Mutating a nanobody against an actinomycete family I36 peptidase inhibitor

The starting design was a nanobody modelled with its CDR2 and CDR3 loops, and part of its framework, resting against a family I36 peptidase inhibitor from Actinomycetes. All structures here were predicted, and all effects on binding were calculated from them rather than measured.

Target sequence: MRVSTALAGFTAAAGLIGLTAVPASAAPYDDCRGLQLVCVFEHPDHGGLAVWTGAEDGTYRINYRTRTTGSNVVNSSSSFAHIKAYSGGKSCYVYPGREANLPGGINDNIGQIVITNWNGGLPAC

Starting nanobody: QGQLVESGGGLVQPGGSLRLSCADAGSTFSISTLGWYRQAPGKERELVARISSSGRTKYADFVKGRFTISRDNAKSTLYLQMNSLKPEDTAMYYCAKILFLPTQGFPAYWGQGTRVTVSA

Residues are numbered sequentially along each chain, not by an antibody scheme. The target's Leu35 lay among the nanobody's framework residues Tyr37 and Trp110 and CDR3 residues Ile98 and Ala108. Also in CDR3, Phe100 rested on target Thr53, while Phe106 covered a patch including target Cys32, Leu37 and Thr53. CDR2 supplied polar contacts through Arg50, Ser52 and Lys58. This design served as the initial running best.

Step 1 changed the nanobody's Arg50 to Glu and Gly105 to Asn, and the calculation strongly disfavored the pair. Arg50 had hydrogen-bonded to the backbone of target Leu35, Gln36 and Ala55, whereas Gly105 in CDR3 only grazed target Ala50. The variant had no reliable pose. Glutamate is shorter than arginine and cannot donate hydrogen bonds to backbone carbonyls, which makes it the likelier cause.

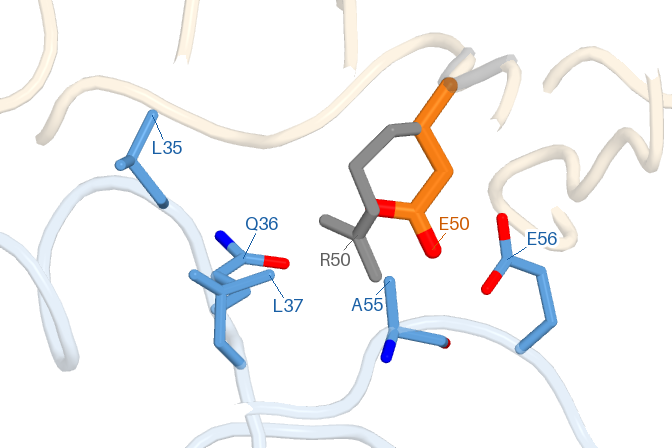
Arg50 to Glu, overlaid on the earlier pose, with the old side chain gray, the new one orange, and target Leu35, Gln36, Leu37, Ala55 and Glu56 blue. Here and below, any dashes link polar atoms that lie close in one sampled model; the text goes by what most predictions agree on, which may be fewer bonds.

In step 2, Ala108 to Ile had a negative predicted effect. The alanine had sat against target Leu35, and with isoleucine the nanobody could not be placed confidently. A larger hydrophobic group might seem suited to a leucine neighbor, but there may have been too little room for a branched side chain.

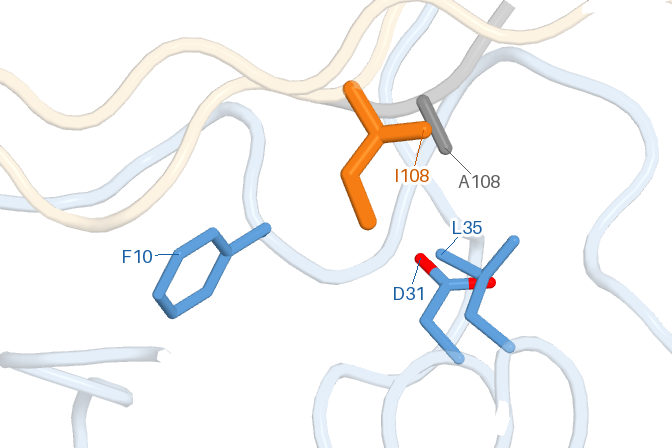
Ala108 to Ile, with target Phe10, Asp31 and Leu35.

Step 3 combined Ser52 to Arg with Gly105 to Lys and was disfavored. The backbone of Ser52 had hydrogen-bonded to target Glu56, and Gly105 had made little contact. Positive charge near that glutamate looked plausible, but no dependable pose emerged to show what either long side chain did.

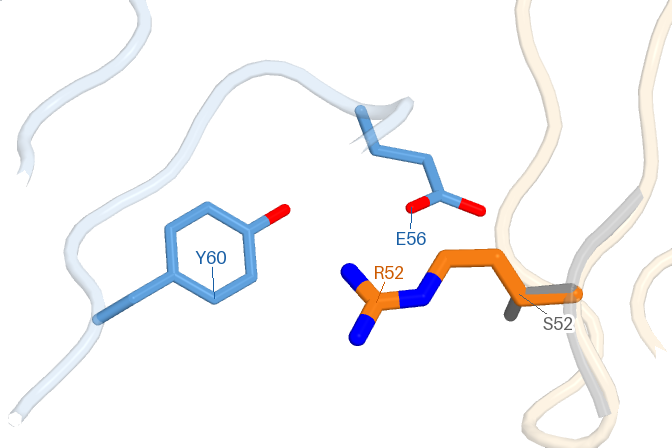
Ser52 to Arg, overlaid on the earlier pose, with target Glu56 and Tyr60.

For step 4, Ser52 to Asn with Pro102 to Trp, the predicted effect was neutral. Asn52 lost the hydrogen bond to target Glu56. In CDR3, Trp102 lay against target Val51 and Arg65, where proline had only brushed Arg65. The pose shifted, adding a salt bridge from Arg50 to target Glu56 and more packing by Phe100. These extra contacts brought no net gain, so the starting design remained the running best.

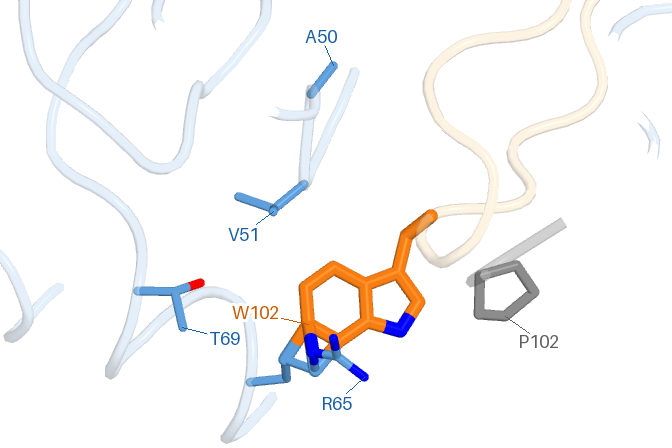
Pro102 to Trp, with target Ala50, Val51, Arg65 and Thr69.

Step 5 paired Arg56 to His with Ala108 to Ile, and the calculation disfavored it. Arg56 in CDR2 had hardly reached target Glu56, while Ala108 had contacted target Leu35. The new pose was uncertain. Since the isoleucine had already been unfavorable alone, the result said little about histidine.

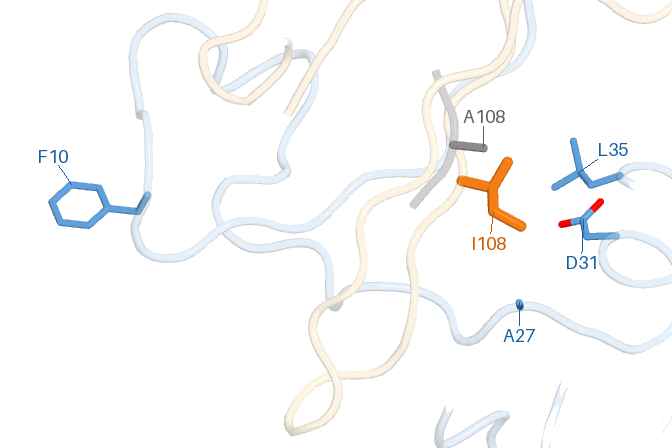
Ala108 to Ile, with target Phe10, Ala27, Asp31 and Leu35.

Arg50 to Thr and Ala108 to Asn, in step 6, had a strongly negative predicted effect. No reliable complex was obtained. Threonine was probably too short to reproduce arginine's bonds to the target backbone, and asparagine put a larger, polar group where a methyl had met target Leu35. Either could have contributed.

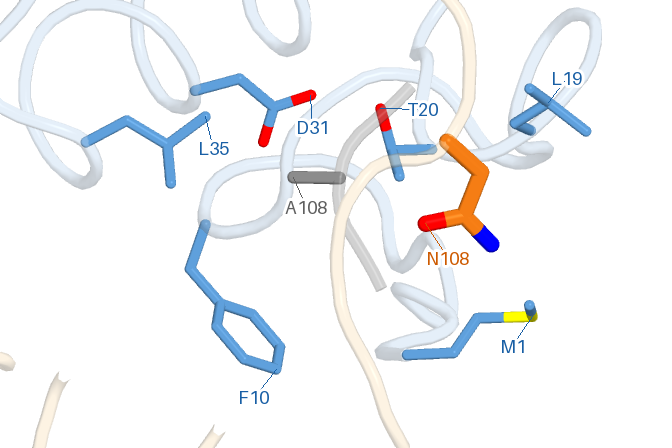
Ala108 to Asn, with target residues including Phe10, Asp31 and Leu35.

Step 7 introduced Ser52 to Tyr and Pro107 to Lys, which the calculation favored. Tyr52 exchanged a backbone hydrogen bond for packing against target Ala55 and Glu56. As the pose shifted, the nanobody's Arg56 gained a salt bridge to target Glu56, while Arg50 lost its bond to target Ala55 and Lys58 its salt bridge to target Asp57. Position 107 in CDR3 had no stable target contact before or after, so any contribution was presumably indirect, perhaps through loop shape. Neither mutation could be credited alone, and both entered the running best.

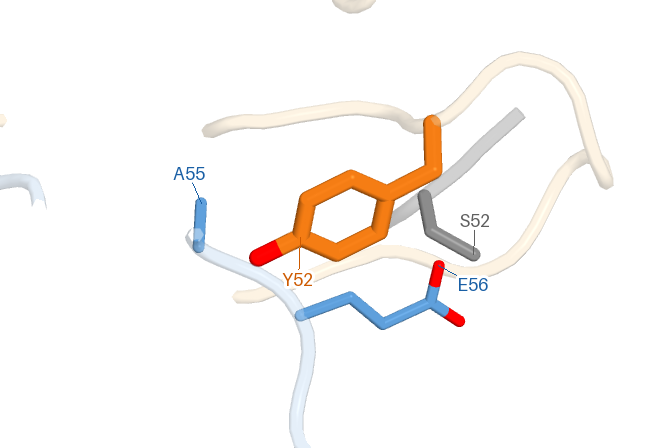
Ser52 to Tyr, with target Ala55 and Glu56.

In step 8, Arg56 to Lys and Gln104 to Gly had a positive predicted effect. Lys56 gave up the salt bridge and kept only marginal contact with target Glu56. In CDR3, Gln104 had skimmed target Ala50 and Val51, but Gly104 hydrogen-bonded to target Thr53, including backbone to backbone. The pose moved, and Phe100 reached target Leu37. Flexible and lacking a side chain, glycine may have let the loop approach the target's strand, although its effect was not isolated. Both mutations were carried forward.

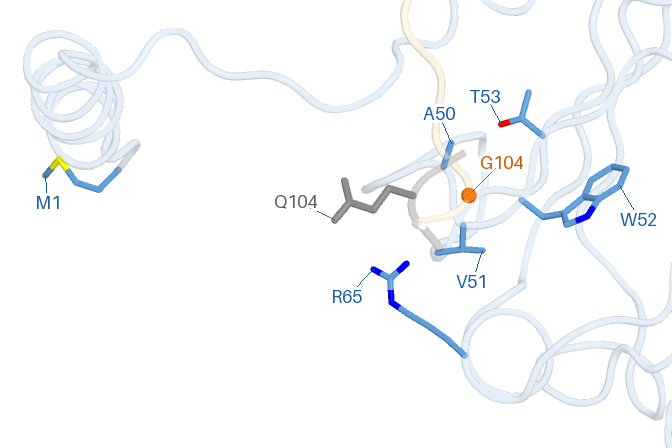
Gln104 to Gly, with target residues including Ala50, Val51, Trp52 and Thr53.

Step 9, Ile98 to Asp with Ala108 to Leu, was heavily disfavored. Ile98 had nestled against target Leu35 and Leu37, while Ala108 by now only lightly touched target Asp31 and Leu35. The variant could not be positioned reliably. Burying a carboxylate between leucines would be costly, and added bulk at 108 may have compounded that.

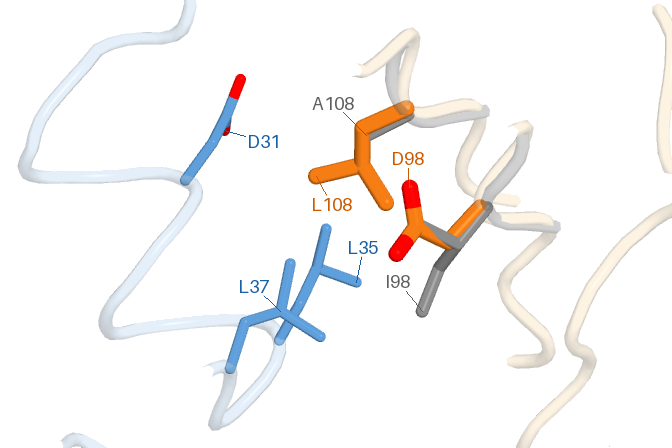
Ile98 to Asp and Ala108 to Leu, overlaid on the earlier pose, with target Asp31, Leu35 and Leu37.

Tyr52 to Phe and Gly104 to Ser made up step 10, and the predicted effect was negative. Phe52 kept the packing on target Ala55 and Glu56 but lacked the hydrogen bond that tyrosine had by then formed to the Ala55 backbone. Ser104 lost the bonds to target Thr53. In the altered pose, Lys58 traded a bond to target Ser78 for a salt bridge to target Asp57. Both mutated sites had lost hydrogen bonds, so either could have been responsible.

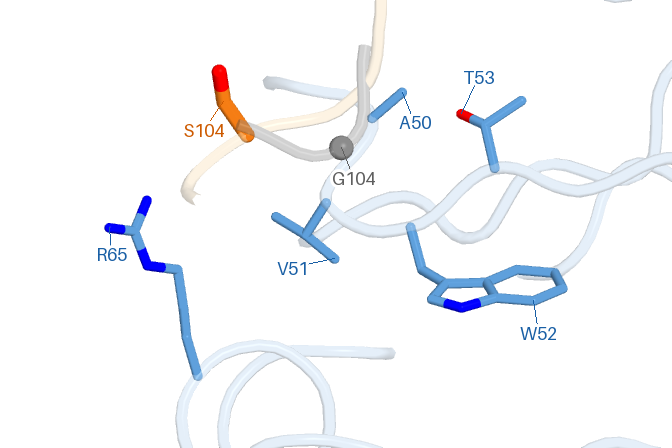
Gly104 to Ser, with target Ala50, Val51, Trp52, Thr53 and Arg65.

Step 11 changed only Ile98 to His, which the calculation strongly disfavored. Histidine still contacted target Leu35 and Leu37, but the pose shifted, Gly104 lost its bonds to target Thr53, and Phe100 left target Gly54. The flat, more polar ring apparently fitted the leucines poorly, with consequences further along CDR3.

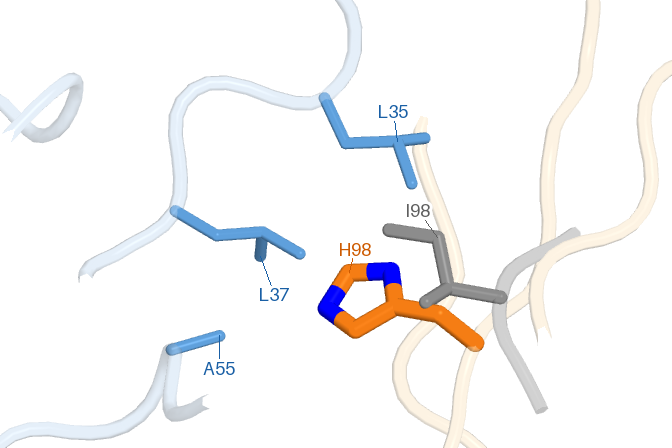
Ile98 to His, with target Leu35, Leu37 and Ala55.

With Ile98 to Asp and Gly104 to Ser in step 12, the predicted effect was strongly negative. These replaced the residues that had met target Leu35 and Leu37 and bonded to target Thr53, and no trustworthy pose remained. The loss was larger than in step 10, which shared the serine, suggesting again that charge suited position 98 badly.

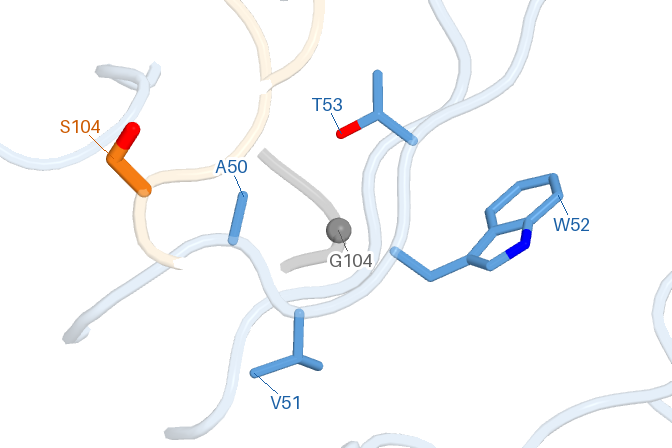
Gly104 to Ser, overlaid on the earlier pose, with target Ala50, Val51, Trp52 and Thr53.

Step 13 returned Tyr52 to Ser and was favored by the calculation. Serine gave up the ring's packing and its bond to target Ala55, and hydrogen-bonded to target Glu56 instead. Arg50 regained its bond to the target's Ala55 backbone and Lys56 settled against target Glu56, although Phe100 lost contact with target Leu37 and Gly54. The smaller residue may have given its CDR2 neighbors room. This became the running best, showing that a mutation accepted in a pair is worth retesting alone once its surroundings change.

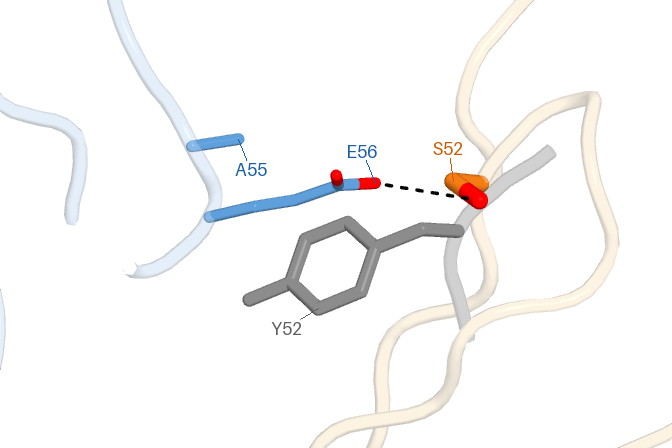
Tyr52 to Ser, with target Ala55 and Glu56.

In step 14, Phe100 to Leu and Gly104 to Asp were disfavored together. Position 100 moved its packing from target Thr53 to Trp52. Gly104 had been bonding to the backbone of both those residues, whereas Asp104 merely grazed target Leu49 and Arg65. New hydrogen bonds from the backbones of Pro102 and Phe106 did not compensate. Losing the strand contacts was a plausible cause, though the leucine may have mattered too.

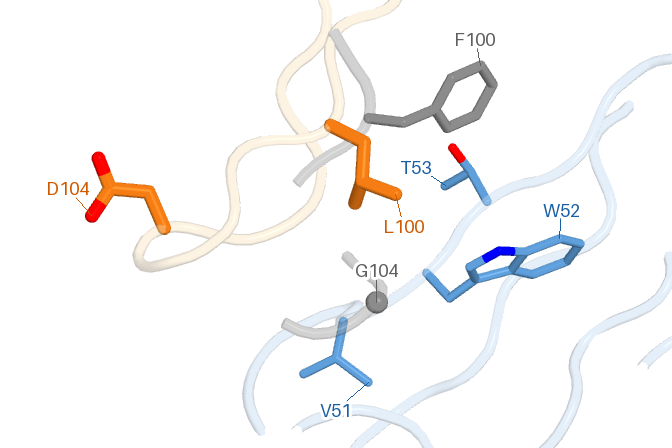
Phe100 to Leu and Gly104 to Asp, with the earlier nanobody overlaid on the new pose beside target Val51, Trp52 and Thr53.

Step 15 changed Arg50 to Asn and Phe106 to Trp, with a large negative predicted effect. Arg50 had held the target backbone, and Phe106 had covered target Asp31, Cys32, Leu35, Leu37 and Thr53. The variant's placement was uncertain, but asparagine probably lacked arginine's reach, and tryptophan may have been too large for that patch.

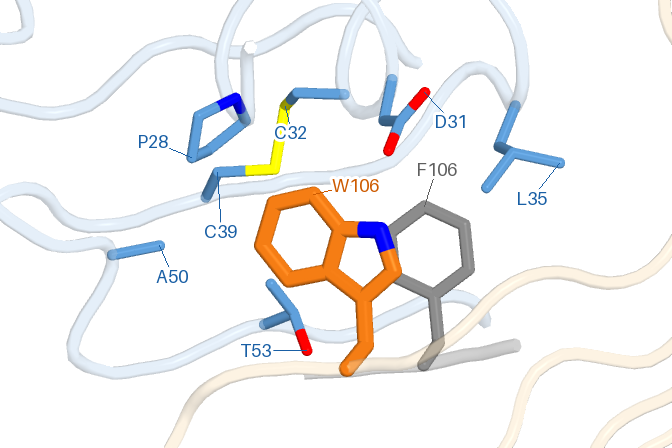
Phe106 to Trp, with target residues including Asp31, Cys32, Leu35 and Thr53.

Step 16 combined Arg50 to Tyr with Gly105 to Ser, and the calculation strongly disfavored it. Tyr50 packed against target Ala55 and Glu56 and bonded to their backbone, but the bonds to target Leu35 and Gln36 were gone. Ser105, like glycine, scarcely met target Ala50 and Thr53. The loss therefore probably arose at position 50, where new contacts did not substitute for the old ones.

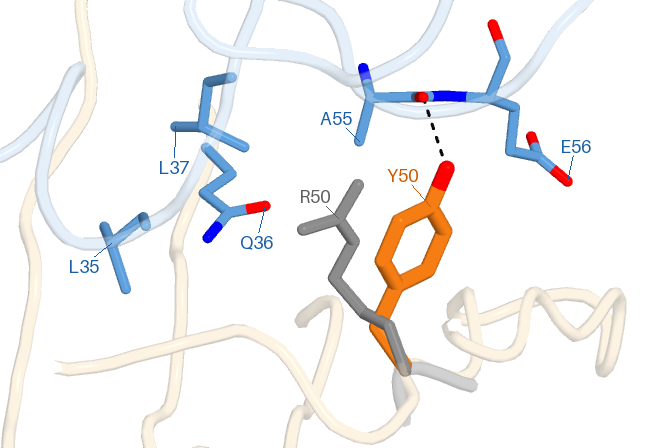
Arg50 to Tyr, with target Leu35, Gln36, Leu37, Ala55 and Glu56.

The best design overall came from step 13 and differed from the start by Arg56 to Lys, Gln104 to Gly and Pro107 to Lys. The calculation strongly favored it over the starting design, although its interface was predicted with only moderate confidence.

Final nanobody: QGQLVESGGGLVQPGGSLRLSCADAGSTFSISTLGWYRQAPGKERELVARISSSGKTKYADFVKGRFTISRDNAKSTLYLQMNSLKPEDTAMYYCAKILFLPTGGFKAYWGQGTRVTVSA

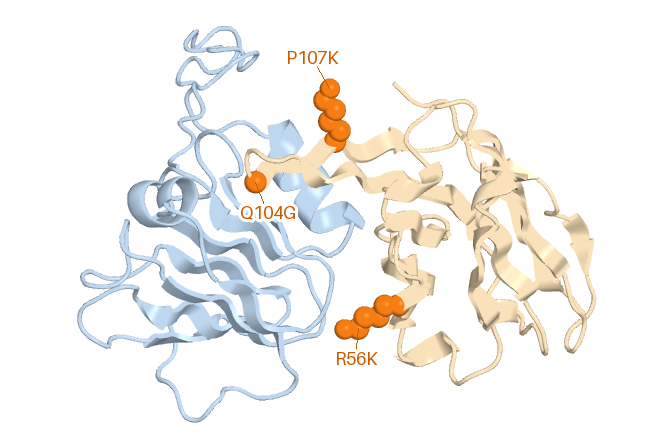
The whole final complex, with the target pale blue, the nanobody pale orange, and side chains that differ from the start as orange spheres.

The predictions favored a binder that surrounded target Leu35 and Leu37 with hydrophobic side chains: an aliphatic Ile98 and the aromatic Tyr37, Phe106 and Trp110. They also favored hydrogen bonds to the target's backbone, from a long donor, Arg50, to target Leu35, Gln36 and Ala55, and from Gly104 to target Trp52 and Thr53, with Phe100 packed alongside. Near target Glu56, the preferred design carried Lys56 and a small polar Ser52, and near target Asp31 it kept a small Ala108. The changes to avoid, by these calculations, were polar or charged residues at 98, more bulk at 108, and replacement of Arg50 or Gly104, though the evidence for those last two came only from paired mutations.